User: My target is RelE from Campylobacter. How does the starting minibinder sit on it?

Target: MYKIAIKRSADKQLDKISKCDLRAALKIRTFLKELEKVENPFATNNAEKMQGYDNRWRWRVGIHYRIIGLKQDEILTIEIIEISSREKAY

Starting design: QDVIPVNHEFIGKAFRKAYDYMIKKGFDPEERKKLIEIFEMIRDAAKRYGAKKLFEQSEKVLKELQ

Co-folded model of the target and the binder:
């Protein structure tokens, strides 16, 4: 089980999502709180290790959003560093 | 750099965002259905976390919407 923490920049991204998609923002907040209760948060169906990184993971929430977090095993913490739309193309 | 714990205050922020949205949108019937769903999600989360105050606040809002 891992504690969940969120970078202020990612929390601000979530505030922006609240303005245009309140239900999605709520889903993301409850998902993050529930993730603390999961025995292995990296084995969920919506979890994926990011290629090219040792400790960076991605979770899909709903059909439009992803959450990126750092797996910090030494302190049993996932630090959420980004919350953004999946549909965003460059 | 600054990091915030994901705790019951993090979910409480969801309540404030939803409440502000409700006040802004007024009594549109379509928005009322969405608001009921949103506050039900918050109430259910508050129950799972043992956040009694948040649970009671969410129930009060749901009674007003229904």
């Amino acid at each position: 089980m891992y504690k969940i923490a969120i970078k202020r920049s990612a929390d601000k991204q979530l505030d922006k999502i609240s303005k245009c998609d309140l239900r999605a923002a709520l889903k993301i907040r409850t998902f993050l709180k529930e993730l603390e209760k999961v025995e292995n948060p990296f084995a969920t169906n919506n979890a994926e290790k990011m290629q090219g990184y040792d400790n960076r993971w991605r979770w899909r929430v709903g059909i439009h959003y992803r959450i990126i977090g750092l797996k910090q095993d030494e302190i049993l913490t996932i630090e959420i560093i980004e919350i953004s739309s999946r549909e965003k193309a460059y | 750099q600054d990091v915030i714990p994901v705790n019951h205050e993090f979910i409480g922020k969801a309540f404030r965002k939803a409440y502000d949205y409700m006040i802004k949108k007024g009594f549109d019937p379509e928005e009322r259905k969405k608001l009921i769903e949103i506050f039900e999600m918050i109430r259910d989360a508050a129950k799972r976390y043992g956040a009694k105050k948040l649970f009671e606040q969410s129930e009060k809002v749901l009674k007003e919407l229904q």

Reply: The binder's short strand pairs with the target's, and binder D2 forms a salt bridge with target R8. Binder V6 and F10 lie against target I6 and L32. On the binder's second helix, I38, M41 and I42 cover target L26, while R48 and Y49 reach target E34 and K37. All structures and binding changes here are computed, not measured experimentally.

User: What does V6I+F10T do in the binder?

Reply: It ranks far worse. Binder V6 and F10 share a hydrophobic patch, but the variant has no reliable placement on the target. Small, polar threonine may cover that patch poorly, though this pair cannot separate the mutations.

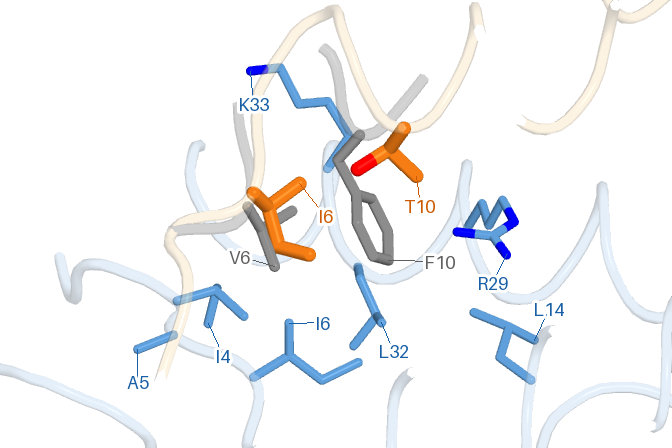
V6I+F10T near target I6, R29 and L32, with old side chains gray, new ones orange and target residues blue. Throughout, dashed lines are the polar contacts of just the one model drawn; a bond that most other predictions lack is treated as absent in the text.

User: And V6I alone?

Reply: It is predicted to improve binding and becomes the current lead. Isoleucine keeps the backbone hydrogen bond to target I4 and trades contact with target A5 for E36. Its extra carbon may fill the patch better, and the result implicates F10T in the previous loss.

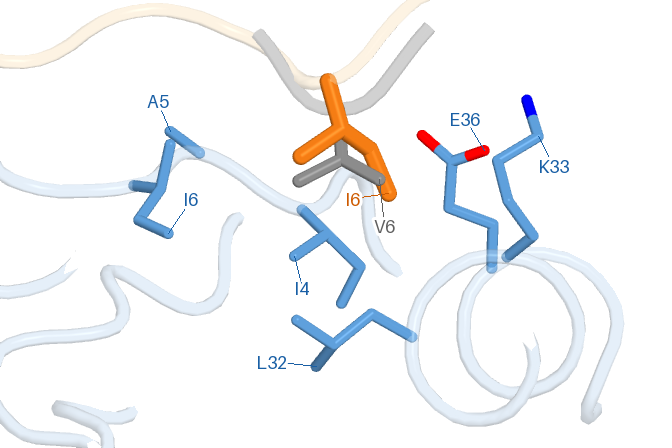
V6I among target I4, A5, L32 and E36.

User: What about I4L?

Reply: Predicted affinity is much lower. Binder I4 pairs with target I6 through the backbone and packs against it, whereas the leucine variant cannot be placed with confidence. Isoleucine's beta branching probably favors the strand shape.

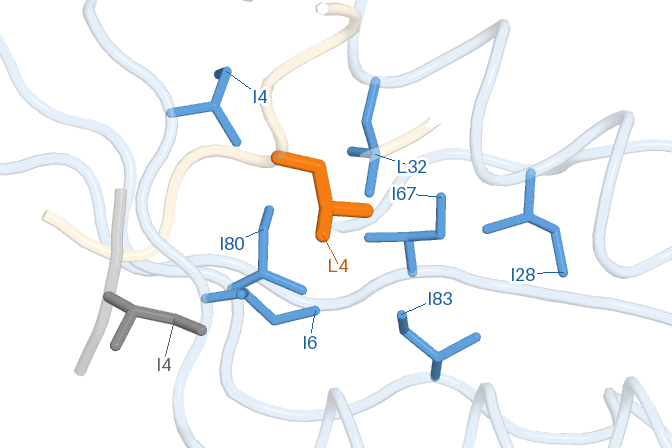
I4L laid onto the earlier pose, near target I4, I6 and L32.

User: How does K13D fare?

Reply: It ranks far worse. Binder K13 forms salt bridges with target D11 and D15, despite sitting near positive target R29. Aspartate pairs with R29 instead, apparently a poor exchange.

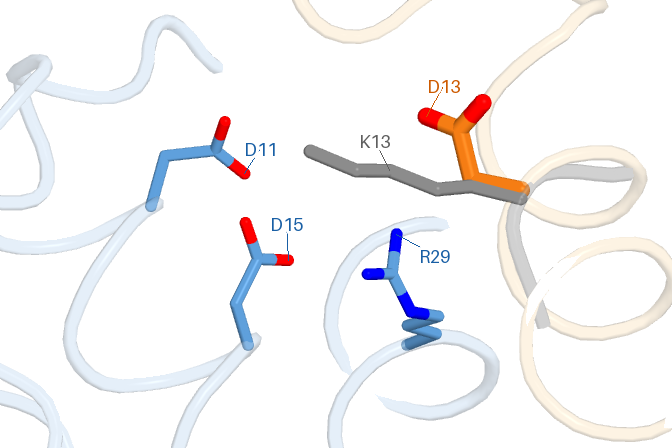
K13D with target D11, D15 and R29.

User: And F10M?

Reply: It is predicted to destabilize the complex greatly. Binder F10 rests against target L14, R29, L32 and K33, while methionine leaves the binding position uncertain. Together with F10T, this suggests a need for a broad, rigid ring.

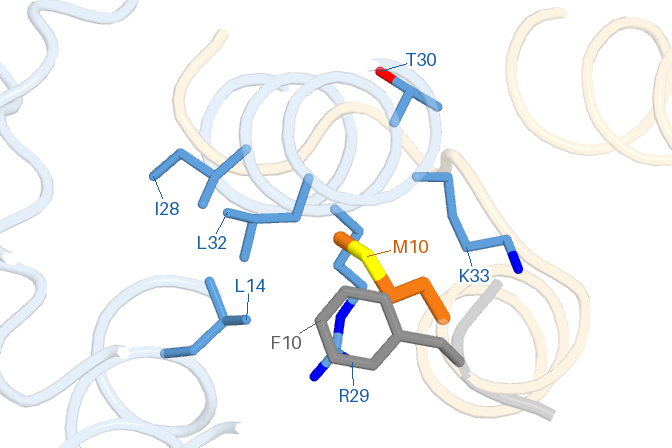
F10M laid onto the earlier pose, near target L14, R29 and L32.

User: What happens with P5I+H8N?

Reply: The variant ranks worse. Isoleucine packs against target A5, which proline only grazes, and binder position 8 stays marginal to target K33. Losing proline's rigidity may matter, but neither mutation is isolated.

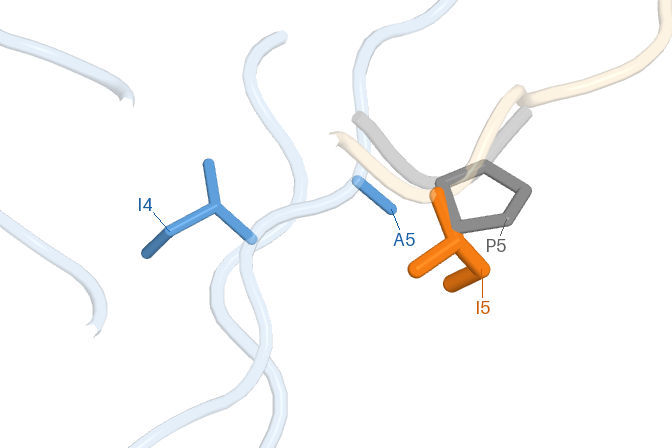
P5I beside target I4 and A5.

User: And N7T+Y21L?

Reply: It ranks far better, so both mutations join V6I in the current lead. Binder N7 brushes target K33 and binder Y21 lies on target L22, yet neither replacement holds a steady contact. Binder I4 gains target R8 and D11, binder F10 shifts from target L14 to L26, and binder I6 and F10 lose their backbone hydrogen bonds to the target. The binder may settle differently, but the contacts neither explain the gain nor assign it to one mutation.

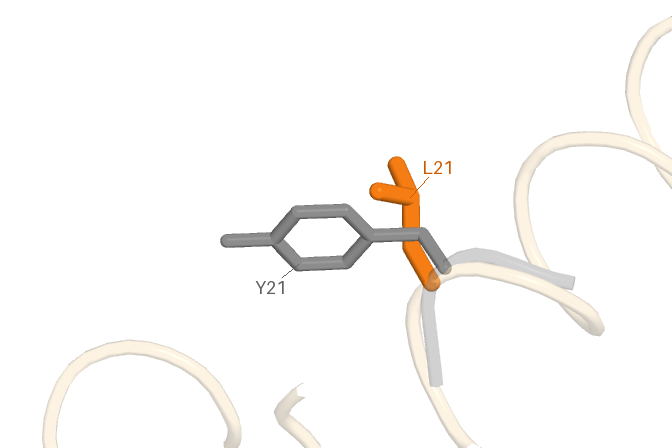
Y21L, with the old binder laid onto the new pose.

User: What does A45L+Y49E do?

Reply: It is predicted to impair binding severely. Leucine adds packing on target R29 and T30, where alanine hardly reaches. Glutamate replaces tyrosine's packing and hydrogen bond at target R29 with a salt bridge. Either crowding or the missing ring could be responsible.

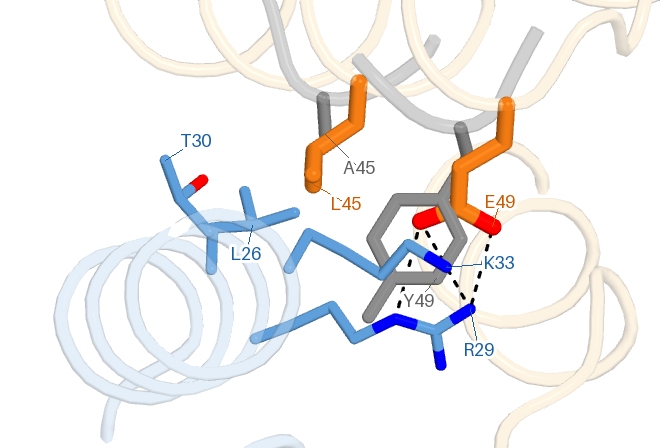
A45L+Y49E near target R29, T30 and K33.

User: How about D2G+V3F?

Reply: Predicted affinity is essentially unchanged, and the current lead stays. Glycine keeps the backbone bond to target R8 but loses the salt bridge and packing. Phenylalanine retains valine's contacts with target A5 and E79 and adds target I6, K7 and I81. A loss and a gain may cancel.

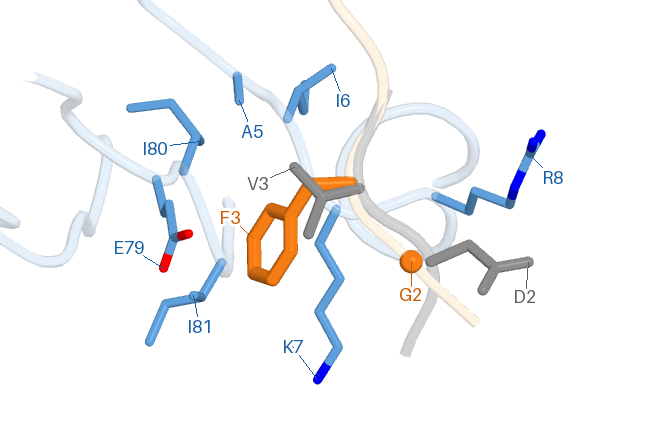
D2G+V3F with target A5, K7, R8 and I81.

User: And I42H?

Reply: It ranks far worse. Binder I42 sits on target L26, and histidine yields no dependable arrangement of the complex. A polar ring probably suits that leucine poorly.

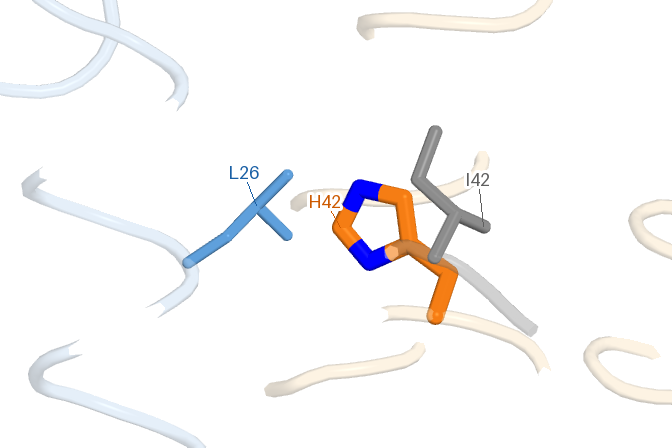
I42H laid onto the earlier pose, beside target L26.

User: What about D2N+I6V?

Reply: Predicted affinity is much lower. Asparagine loses the salt bridge and packing with target R8. Valine restores the backbone bond to target I4 but no longer reaches target I6. Both mutations may contribute.

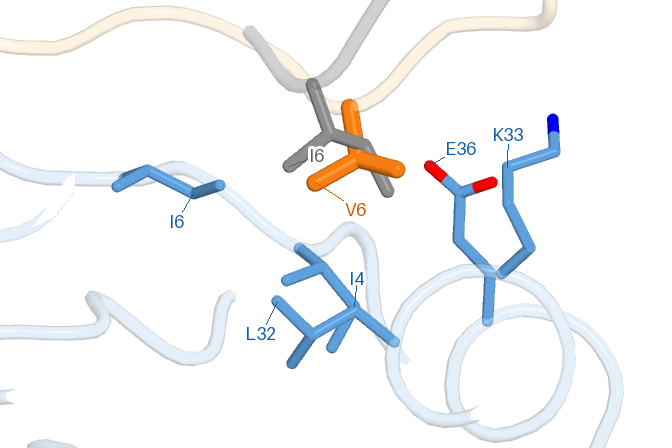
I6V among target I4, I6, L32 and K33.

User: How does Y49D do?

Reply: It is predicted to destabilize the complex strongly. Binder Y49 lies along target R29 and K33 and hydrogen bonds to the R29 backbone. Aspartate offers only a salt bridge to R29, so complementary charge seems unable to replace the ring's reach and surface.

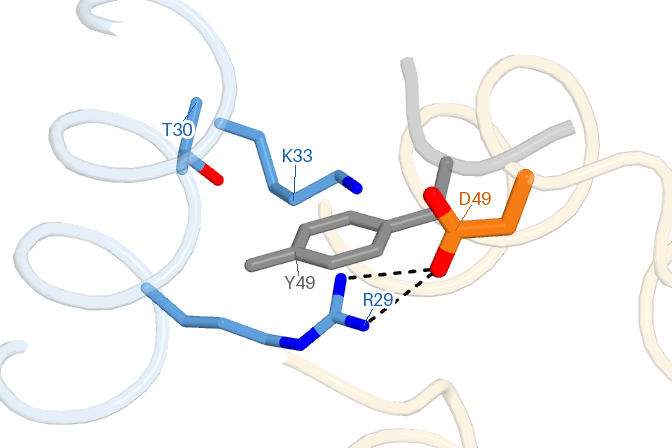
Y49D with target R29, T30 and K33.

User: And A45P+R48N?

Reply: This variant ranks worse. Binder R48 forms a salt bridge with target E34 and a backbone hydrogen bond with target K37, and asparagine keeps neither. Proline, like alanine, only skims target T30, but may strain the binder's helix. Either could account for the drop.

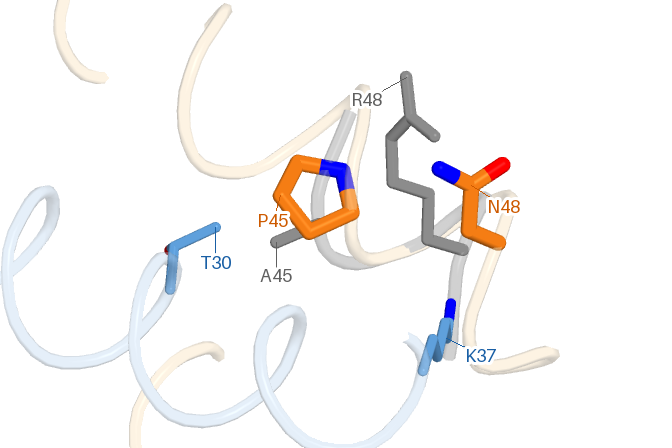
A45P+R48N near target T30 and K37, with the old binder laid onto the new pose.

User: What does I42V do?

Reply: It is predicted to impair binding greatly. Valine still touches target L26, so the contacts hardly explain so large a loss. As with histidine, the fit may be less snug than isoleucine's.

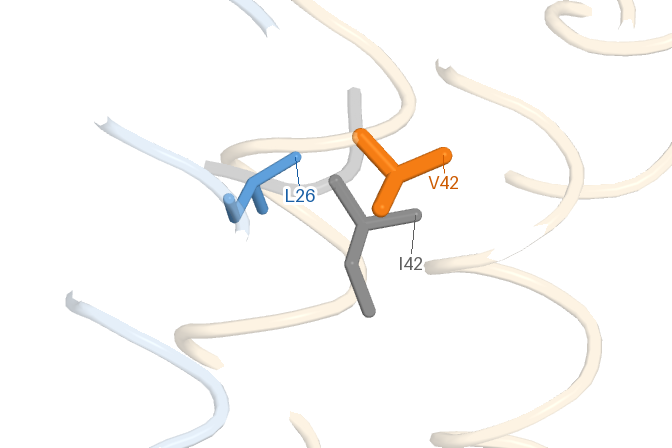
I42V against target L26.

User: And D2N by itself?

Reply: It ranks far worse. The backbone bond to target R8 survives, but the salt bridge and packing disappear. Since asparagine is close to aspartate in size, charge probably matters, and V3F may have offset its loss in D2G+V3F.

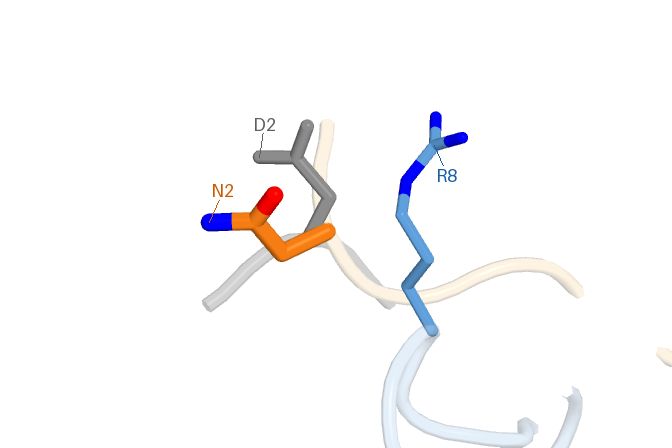
D2N beside target R8.

User: What about P5F?

Reply: Predicted affinity falls sharply. Proline makes little contact, while phenylalanine packs against target A5, and neighboring binder I4 loses its packing on target I6. As with P5I, extra contact may come at the cost of strand geometry.

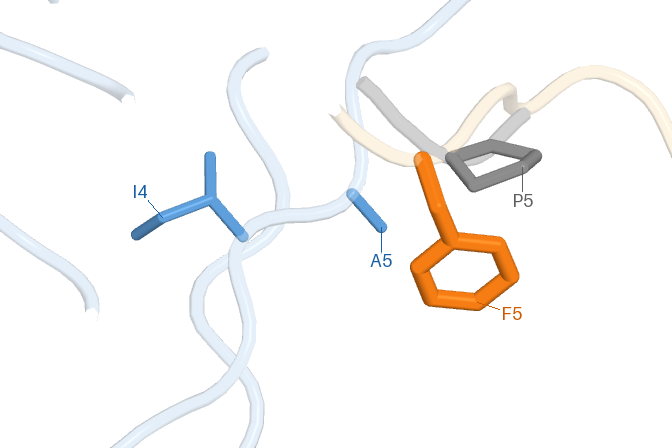
P5F beside target I4 and A5.

User: How does Q1M fare?

Reply: It ranks far worse. Glutamine grazes target K7, methionine grazes target R8, and binder I4 loses contact with R8. These small shifts leave the result largely unexplained.

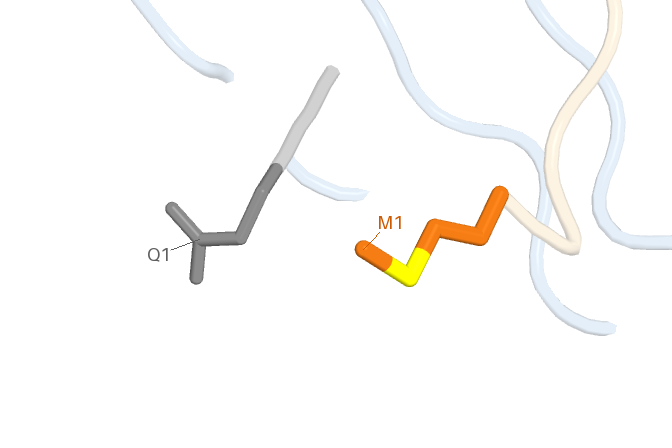
Q1M, with the old binder laid onto the new pose.

User: And I38V?

Reply: Predicted affinity is lower. Valine keeps isoleucine's contact with target R23 and adds target L22, while binder I4 loses target R8. The local contacts offer no clear cause.

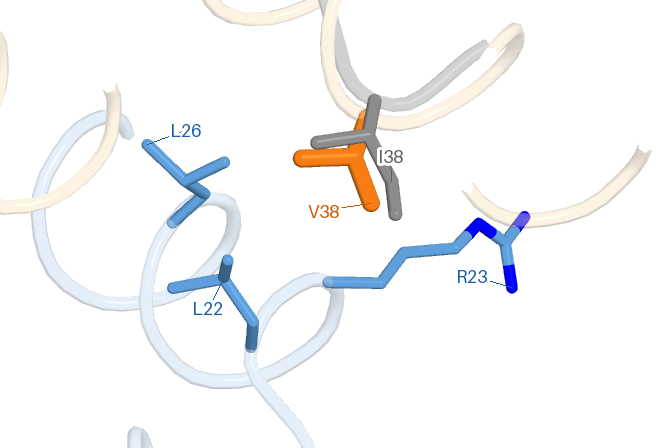
I38V with target L22, R23 and L26.

User: What happens with P5M+Y49Q?

Reply: The pair is predicted to destabilize the complex greatly. Methionine adds packing on target K3 and A5, while glutamine keeps target K33 but loses tyrosine's hold on target R29. Both changes resemble earlier losses, though their shares are unknown.

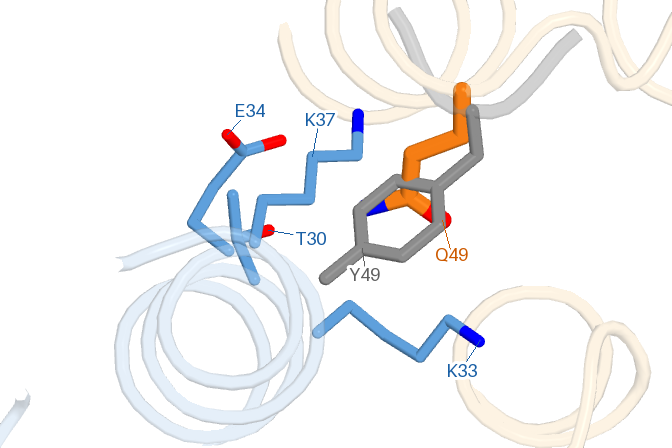
Y49Q near target K33 and E34, with the old binder laid onto the new pose.

User: Which design ranks best overall, and what does this target want?

Reply: V6I+N7T+Y21L ranks best, far above the start.

Final design: QDVIPITHEFIGKAFRKAYDLMIKKGFDPEERKKLIEIFEMIRDAAKRYGAKKLFEQSEKVLKELQ

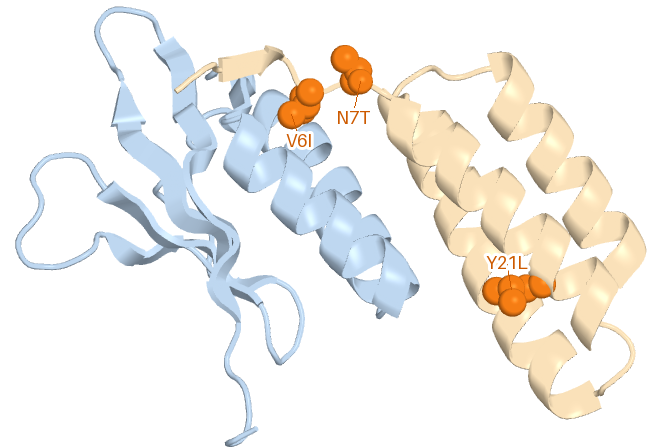
The final complex, with the target pale blue, the binder pale orange and the V6I, N7T and Y21L side chains as orange spheres.

In and around the binder's strand, the predictions favor acidic D2 facing target R8, beta-branched I4 pairing with target I6, proline at position 5, and isoleucine at position 6 against target L32 and K33. On the binder's helices, they favor aromatic F10 and Y49 along target R29, and isoleucines at positions 38 and 42 on target R23 and L26. Binder R48 supplies a positive charge for target E34. Binder E37 and M41 add a salt bridge to target R23 and packing on target L26, though neither is varied.

The predictions also favor binder T7 and L21 together, and keeping binder Q1 and K13, although none has a steady contact in the final complex. They disfavor trading the aromatic rings for polar or flexible side chains, shortening the interface isoleucines, and adding acids at binder positions 13 or 49 to pair with target R29. On this surface, a new salt bridge or extra contact often accompanies lower predicted affinity when it displaces an existing interaction.